# Notebook: fitting a nanobody to the helical face of a Sel1 repeat protein

The target is a bacterial Sel1 repeat family protein, built, like its relatives, from short paired helices. The site sets a mixed chemical problem. Greasy and aromatic side chains sit on the same helical surface as acids, bases and a histidine, so a binder has to cover the oily patches without stranding charge or polar groups against them. All structures here are modelled, and every effect on binding is judged from those models rather than measured at the bench.

Target sequence: MNNYTKTLADGLSAYEQRNYKQAAEIWAVLANQGDAEAQFSLGVMFKNGIGVPQNDTEAMGWLRKSADQNHEHAKLIVDVIDRESEDNVPVPPQS

Starting nanobody: QVQLVESGGGLVQAGGSLRLSCAASGSISSNPERGWYRQAPGKERELVAAIFHNGLTFYADSVKGRFTISRDNAKNTVYLQMNSLKPEDTAVYYCNFRQEVSRGGEKVWESYWGKGTPVTVSS

Computed backbone of the complex, before any changes:
């Protein structure tokens, strides 16, 4: 009666078979458990709208959690997204 | 220790397509990260697309839906299929490989760059 937790590789297998919803579901379980690689992967899926409806807020939430754990690629993507957002934010007036 | 060679750039009319290739040689890990960056005149280099060690892809908003990154596992090669090209896509395109290596008992990420392949999209 062993409970088997899905692994990162289970998510990858689903992704390689183009079962994107299943891949996102597997990585979401691991991301909620604190796995930085899963948080990164889930964040990218939300950013691209692959396996889940596209959602920038959800994507950034997961990517920041992964980046806070020093995940190199999550940090890269957070920097890219932050620069894109800065291009659209007006400079506040000086008082 | 890692050498990257891009190819496939050139002059193309707006609406056209190009396929860029980047082949790596040298000490390549089993699972490198691969990416394409571009630099237009007067602009900073920007990430265009990446394919990560787990096969997930990321695209900049400006190319999403038009560009596709892919890899060839047997040849240590990354590709960028560029469709529906616009004059704004004019840039020098650089491939980038990143891999985790051991240095002094610690794992670190190393980054390698190609010399670039120019792409010009005429209106």
């Amino acid at each position: 009666m062993n409970n088997y937790t899905k692994t990162l590789a289970d998510g990858l297998s689903a992704y390689e078979q183009r079962n994107y919803k299943q891949a996102a579901e597997i990585w979401a379980v691991l991301a909620n458990q604190g796995d930085a690689e899963a948080q990164f992967s889930l964040g990218v899926m939300f950013k691209n709208g692959i396996g889940v409806p596209q959602n920038d807020t959800e994507a950034m939430g997961w990517l920041r959690k992964s980046a806070d754990q020093n995940h190199e690629h999550a940090k890269l993507i957070v920097d890219v997204i932050d620069r894109e957002s800065e291009d659209n934010v007006p400079v506040p007036p000086q008082s | 220790q890692v050498q990257l060679v891009e190819s496939g750039g050139g002059l193309v009319q707006a609406g056209g397509s190009l396929r860029l290739s980047c082949a790596a040689s040298g000490s390549i890990s089993s699972n490198p990260e691969r990416g394409w960056y571009r630099q237009a005149p007067g602009k900073e280099r920007e990430l265009v697309a990446a394919i990560f060690h787990n096969g997930l892809t990321f695209y900049a908003d400006s190319v999403k839906g038009r560009f596709t990154i892919s890899r060839d596992n047997a040849k240590n090669t990354v590709y960028l299929q560029m469709n529906s090209l616009k004059p704004e896509d004019t840039a020098v395109y650089y491939c980038n490989f990143r891999q985790e290596v051991s240095r002094g008992g610690e794992k670190v990420w190393e980054s390698y760059w190609g010399k670039g392949t120019p792409v010009t999209v005429s209106s």

Both chains are numbered sequentially from the first residue shown, so the nanobody numbers don't follow an antibody scheme.

On the target, the oily part of the site includes Leu12, Tyr15, Trp27, Phe40, Val44, Met45, Leu76, Ile77 and Val80. Around and among these lie Glu37, Ser41, Lys47, Asn48, Glu72, His73 and Glu84. The starting nanobody meets them mostly through CDR2. Its Phe52, Leu56 and Phe58 cover oily residues, while its His53 hydrogen-bonds to target Glu37. In the framework, binder Asp61 forms a salt bridge with target Lys47, and binder Lys64 hydrogen-bonds to that lysine's backbone. This nanobody is the first running best.

## CDR1, the CDR2 tip and CDR3

Entry for Glu33Asn with Gly55Tyr; relative to the running best, predicted binding deteriorates. In the running best, Glu33 of CDR1 packs against target His73, and Gly55 of CDR2 makes only slight contact with target Tyr15. The mutant's model is too uncertain to show what either new residue touches. Tyrosine is far bulkier than glycine, so crowding at 55 is a possible reason, but the paired mutations can't be separated. The running best stays in place.

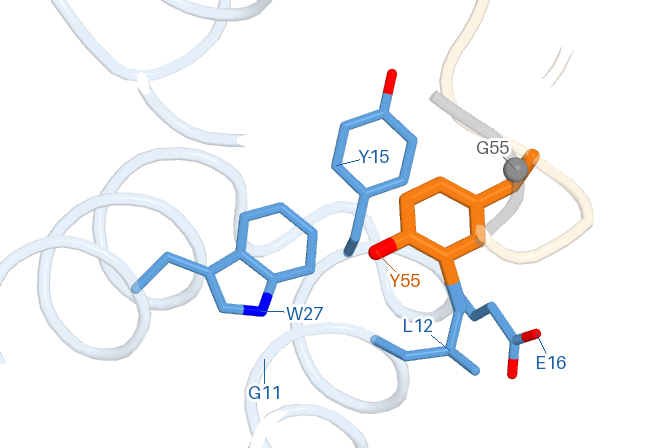
Close-up of Gly55Tyr, with the old side chain gray, the new one orange and target residues including Leu12, Tyr15 and Trp27 blue. Throughout, dashed lines are the polar contacts of just the one model drawn; the text counts only contacts that most of the models share.

The Asn54Phe, Arg98Gln mutant has been compared with the running best, and its predicted binding is judged much worse. Asn54, in CDR2, hydrogen-bonds to target Ser41. Arg98, in CDR3, makes a salt bridge with target Glu72 and both hydrogen-bonds to and packs against target His73. Glutamine has no charge with which to keep that salt bridge, and phenylalanine puts a large oily ring where a smaller polar group was. The ring's bulk may be part of the trouble, but no reliable placement emerges and neither mutation can be blamed alone. Neither is carried forward.

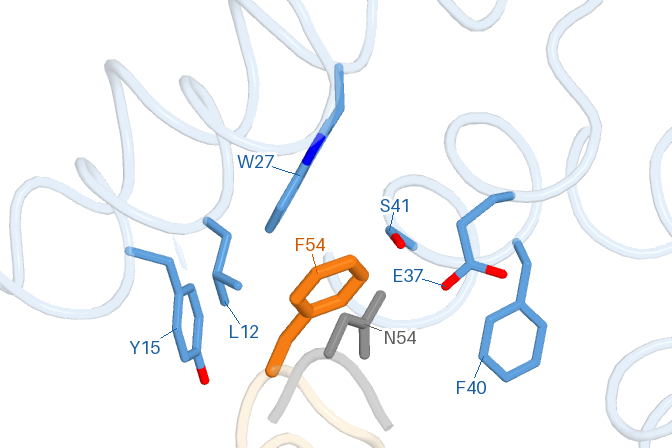
Close-up of Asn54Phe with target residues Leu12, Tyr15, Trp27, Glu37, Phe40 and Ser41.

## The oily face of CDR2

The effect of Phe52Tyr on predicted binding is strongly negative. Phe52 lies in CDR2 and packs against target Phe40, His73 and Ile77. Tyrosine keeps the aromatic ring and adds one hydroxyl, so this mutant is a clean test of a small polar addition. The likely reason is that the hydroxyl is poorly accommodated among mainly oily neighbors, though the model is too unsure of its pose to show this. Phe52 remains in the running best.

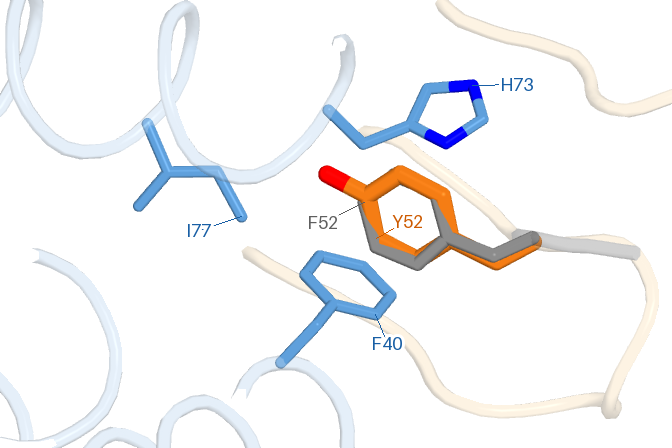
Close-up of Phe52Tyr with target residues Phe40, His73 and Ile77.

Bottom line on Leu56Tyr: much poorer predicted binding. Leu56 is a central CDR2 contact, packing against target Tyr15, Trp27, Ser41 and Met45. Tyrosine is larger and carries a polar hydroxyl. It probably asks for more room than this pocket of contacts offers, but the new interface can't be read with confidence. The mutation is dropped.

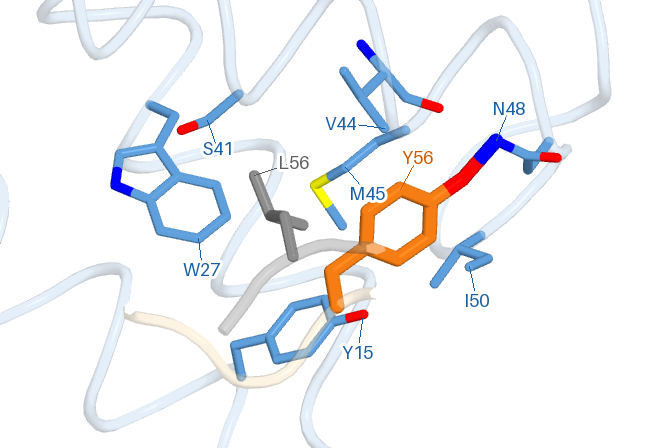
Close-up of Leu56Tyr with target residues including Tyr15, Trp27, Ser41, Val44 and Met45.

What Phe52Lys plus Phe58Ile does, basically, is reduce predicted binding by a wide margin. Both phenylalanines belong to CDR2: Phe52 covers target Phe40, His73 and Ile77, while Phe58 covers target Lys47, Ile77 and Val80. Lysine brings a positive charge to the first position, and isoleucine replaces a ring with a smaller aliphatic chain at the second. Placing a charge against oily residues is a plausible cost, but the mutant has no trustworthy pose and its two changes are tangled together. The running best keeps both phenylalanines.

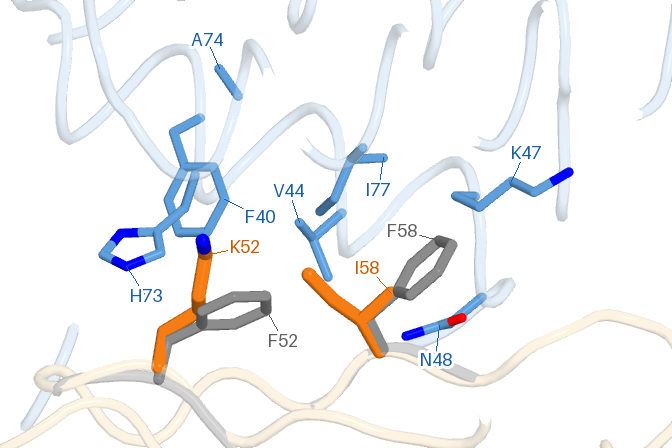
Close-up of Phe58Ile and Phe52Lys, the mutant laid onto the earlier design's pose, with target residues including Phe40, Lys47, His73 and Ile77.

## Around Ser41, His73 and Asn48

Here's my read on Asn54Tyr with Arg98His: probably a loss in affinity, as far as the prediction goes. This time the contacts are legible. Tyr54 replaces the hydrogen bond to target Ser41 with packing against target Leu12, Trp27 and Ser41. His98 still packs against target Glu72 and His73, but the salt bridge and hydrogen bond made by Arg98 are gone. More aromatic contact at 54 therefore doesn't rescue the pair; the larger side chain may simply fit less well. The running best is unchanged.

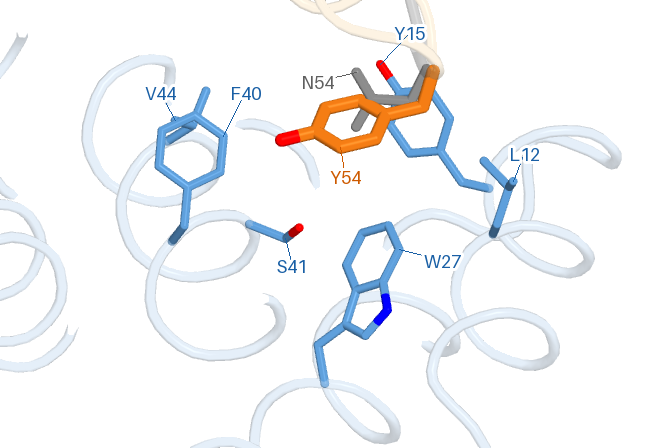
Close-up of Asn54Tyr, the old binder laid onto the new pose, with target residues including Leu12, Trp27, Phe40 and Ser41.

Entry for Leu56Ile and Thr57Lys; relative to the running best, predicted binding deteriorates. Ile56 still packs against target Tyr15, Trp27 and Ser41, but it exchanges Met45 for Val44. At 57 the hydrogen bond to target Asn48 comes from the binder's backbone, and it survives the switch to lysine. Leucine and isoleucine are equal in size but branch differently, so shape may matter at 56. The lysine's added charge can't be excluded as the cause, and neither mutation is kept.

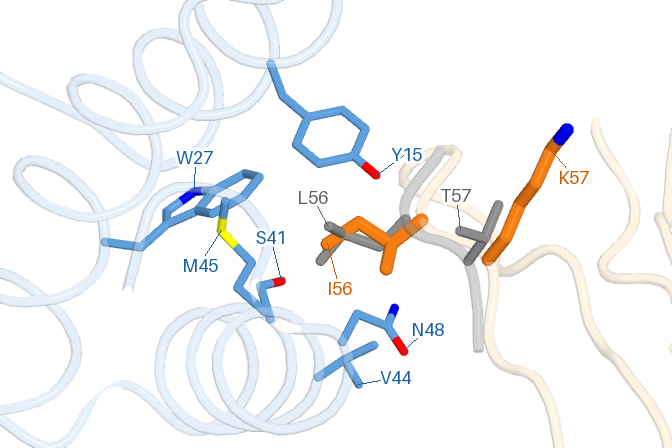
Close-up of Leu56Ile and Thr57Lys with target residues including Tyr15, Trp27, Val44, Met45 and Asn48.

## Phe58 and Gly55

The Phe58Val mutant has been set against the running best, and its predicted binding is judged far worse. Here position 58 is tested alone. Phe58 packs against target Lys47, Ile77 and Val80; valine is still oily, but smaller and without a ring. The likely reason is that it leaves too much of this surface uncovered. The mutant's pose is too uncertain to confirm the gap, and phenylalanine stays.

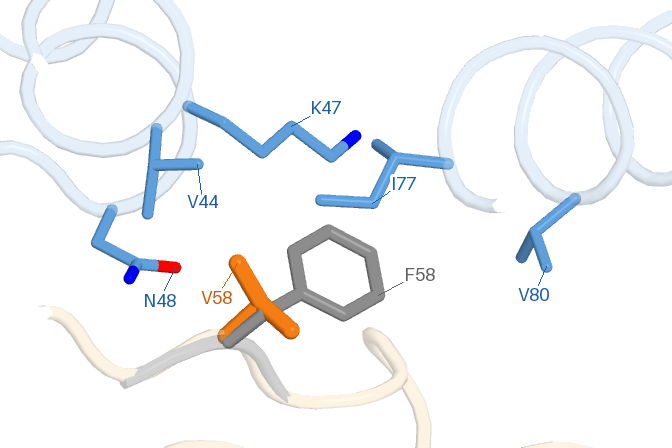
Close-up of Phe58Val, the mutant laid onto the earlier design's pose, with target residues Val44, Lys47, Asn48, Ile77 and Val80.

The effect of Gly55Gln on predicted binding is negative. Gly55 has only a faint contact with target Tyr15. Gln55 reaches a little further, with light contacts to target Leu12, Tyr15 and Glu16, so the longer side chain gains almost no real packing. Elsewhere, binder Leu56 loses target Met45, and binder Asp61 comes near target Asp56, a pairing of like charges. The extra bulk at 55 may be disturbing its surroundings. Glycine is retained.

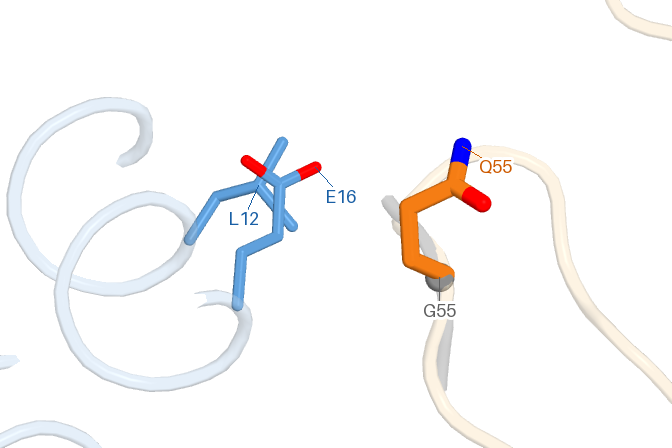
Close-up of Gly55Gln with target residues Leu12 and Glu16.

## The CDR2 tip and CDR3 together

Bottom line on Gly55Trp and Arg98Tyr: much poorer predicted binding. Tryptophan is the bulkiest natural side chain, placed here where glycine barely meets target Tyr15. Tyrosine at 98 removes the positive charge that pairs with target Glu72, along with arginine's contacts to target His73. Bulk at 55 is again a reasonable suspect, but there is no dependable pose to inspect and the double mutant can't divide the blame. The running best carries on as before.

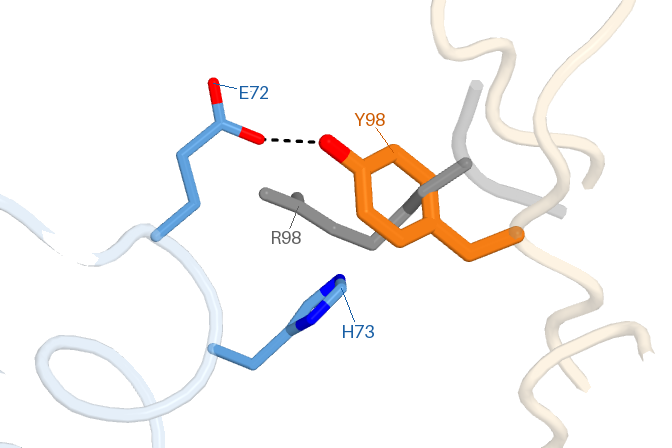
Close-up of Arg98Tyr with target residues Glu72 and His73.

What Asn54Ser with Arg98Ser does, basically, is boost predicted binding by a large margin. On paper the contacts get thinner. Ser54 gives up the hydrogen bond to target Ser41 and only grazes target Leu12 and Tyr15. Ser98 gives up the salt bridge with target Glu72 but keeps a hydrogen bond to target His73, and binder Leu56 loses Met45. The contact changes don't explain the gain. One possibility is that two shorter polar side chains fit with less strain, but the mutant can't show which serine matters. Both are carried forward in a new running best.

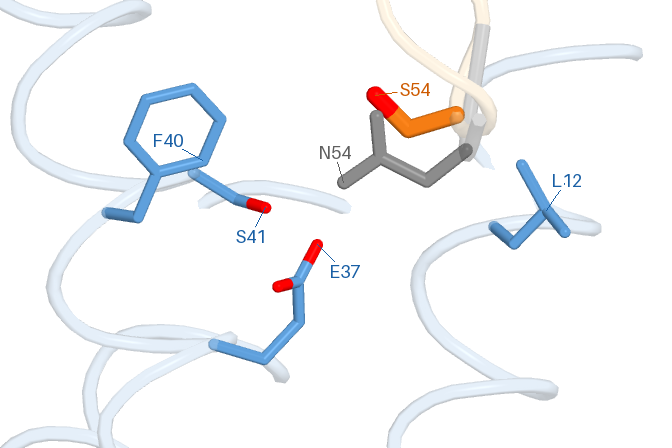
Close-up of Asn54Ser with target residues Leu12, Glu37, Phe40 and Ser41.

## Phe58 and the CDR1 contact

Here's my read on Gly55Met with Phe58Ala: probably a large loss in affinity, going by the prediction. In the new running best, Phe58 packs against target Lys47, Ile77, Val80 and Ile81. Alanine is too small to cover much of that, which is the likeliest reason, while methionine adds length at the glycine position. Since the pose can't be trusted and both sites change, the share owed to each stays open. Neither mutation enters the running best.

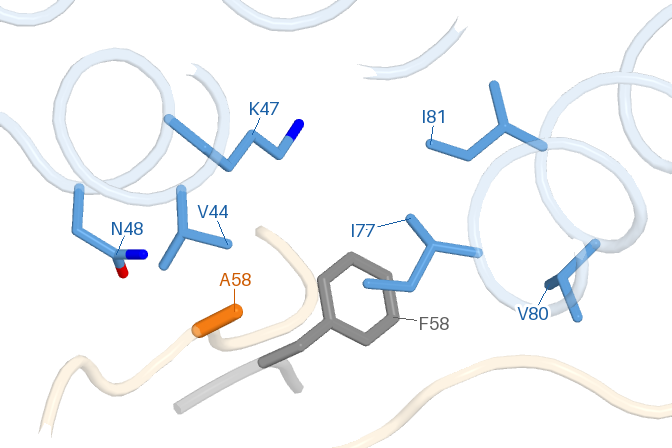
Close-up of Phe58Ala with target residues including Lys47, Ile77, Val80 and Ile81.

Entry for Glu33Ser; relative to the running best, predicted binding improves. Glu33 packs against target His73, whereas Ser33 just brushes it. Meanwhile, binder Leu56 regains its packing against target Met45. The smaller, uncharged serine may be easier to accommodate beside the histidine, although the contacts offer only modest support for that. As a single mutation, the predicted gain belongs to it alone. Ser33 joins the two earlier serines in the running best.

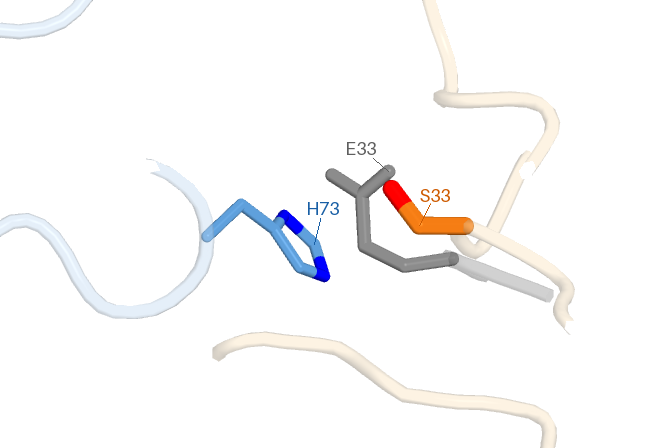
Close-up of Glu33Ser with target residue His73.

The Phe58Leu mutant has been weighed against the running best, and its predicted binding is judged far worse. Leucine is oily and reasonably large, but it has no aromatic ring to lay against target Lys47, Ile77, Val80 and Ile81. The loss suggests that greasiness alone isn't enough at 58 and that the size of the full ring matters. The model gives no firm pose to check this against. Phe58 stays.

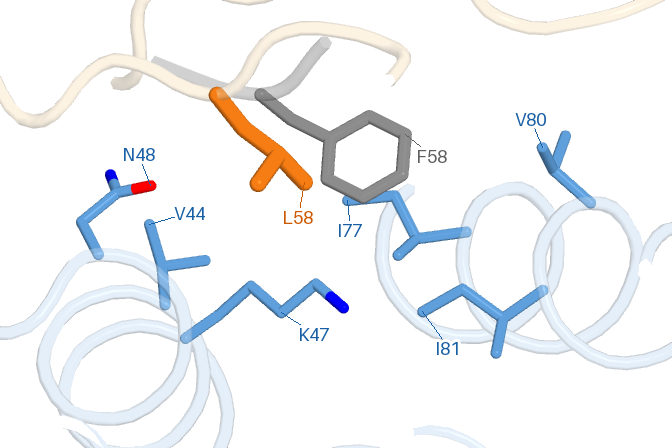
Close-up of Phe58Leu with target residues including Lys47, Ile77, Val80 and Ile81.

## CDR1 and the CDR2 core

The effect of Ser33Leu with Leu56Met on predicted binding is strongly negative. Leu33 finds an oily partner in target Leu76, and Met56 keeps target Tyr15, Trp27, Ser41 and Val44 while losing Met45. The whole pose shifts, however, and binder Ser98 loses its hydrogen bond to target His73. The new oily contact may come at the expense of the established arrangement, but the two mutations can't be told apart. Ser33 and Leu56 are retained.

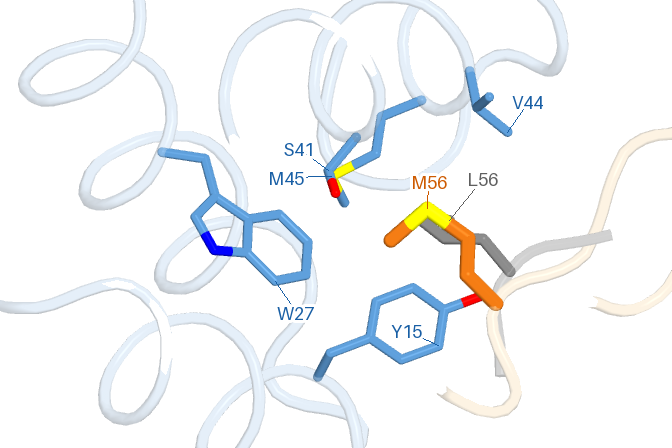
Close-up of Leu56Met with target residues Tyr15, Trp27, Ser41, Val44 and Met45.

Bottom line on Phe52Leu: much poorer predicted binding. Phe52 still packs against target Phe40, His73 and Ile77 in the running best. Leucine remains oily but is smaller and lacks the ring, so it probably covers these neighbors less completely. No convincing pose is available to show how. The mutation isn't kept.

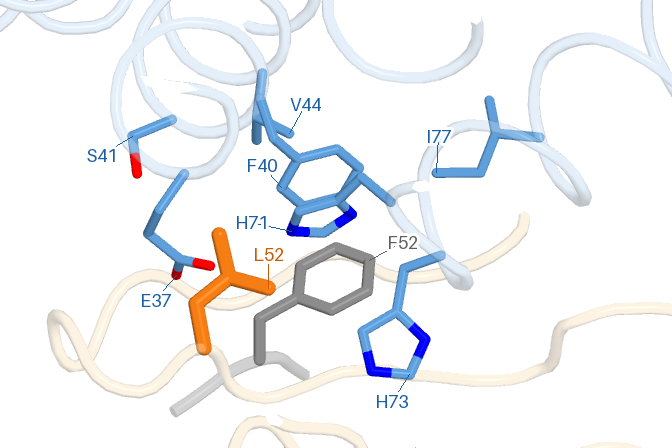
Close-up of Phe52Leu with target residues including Phe40, Val44, His73 and Ile77.

## The overall best and what this target wants

With the last mutant judged, the overall best is the starting nanobody carrying Glu33Ser, Asn54Ser and Arg98Ser. Its binding is predicted to be far better than the start's, and its modelled interface is confident.

Final nanobody: QVQLVESGGGLVQAGGSLRLSCAASGSISSNPSRGWYRQAPGKERELVAAIFHSGLTFYADSVKGRFTISRDNAKNTVYLQMNSLKPEDTAVYYCNFSQEVSRGGEKVWESYWGKGTPVTVSS

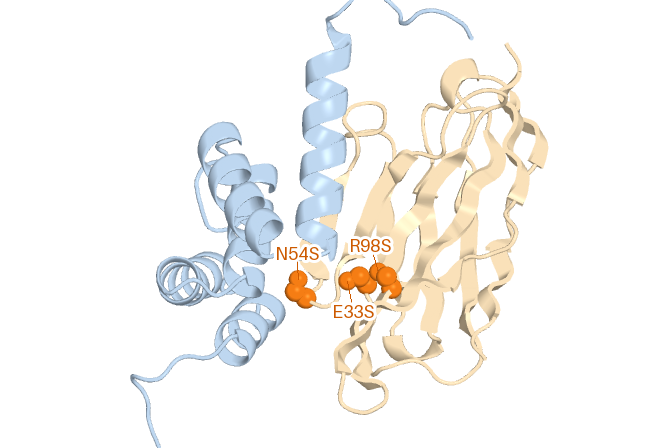
The whole final complex, with the target pale blue, the nanobody pale orange and the side chains that differ from the start shown as orange spheres.

The predictions favor a CDR2 that covers the target's oily surface with closely matched side chains. Position 52 wants phenylalanine against target Phe40, His73 and Ile77: tyrosine and leucine each fail alone, so both an oily surface and a full ring seem to count. Position 58 also wants phenylalanine, against target Lys47, Ile77, Val80 and Ile81. Valine and leucine fail there alone, and isoleucine and alanine fail in pairs.

Position 56 favors leucine, which packs against target Tyr15, Trp27, Ser41, Val44 and Met45. Tyrosine fails alone; isoleucine and methionine come in losing pairs, so the case against them is weaker. Position 55 is best left as glycine. Glutamine is worse alone, and tyrosine, tryptophan and methionine all appear in losing pairs.

Around this core, small polar side chains do well. Serine at 33 is favored by a single mutation. Serines at 54 and 98 are favored only as a pair, while larger residues at 54 lose in company with other changes at 98. The salt bridge from Arg98 to target Glu72 looks dispensable, at least when both serines are present; Ser98 still hydrogen-bonds to target His73.

Other contacts in the final model are worth preserving, though no mutant tests them directly: binder His53 with target Glu37, binder Glu44 with target Arg83, binder Leu47 with target Leu76 and Val80, and binder Trp109 with target Glu72 and His73. The backbone hydrogen bond from binder Thr57 to target Asn48 also persists, and it survives even when the side chain changes.

What the predictions advise against is trimming or decorating the two phenylalanines, adding bulk at Gly55, or choosing a mutation merely because it adds a contact. Tyr54 and Leu33 both gain packing in mutants that lose overall, while the paired serines shed contacts in one that gains.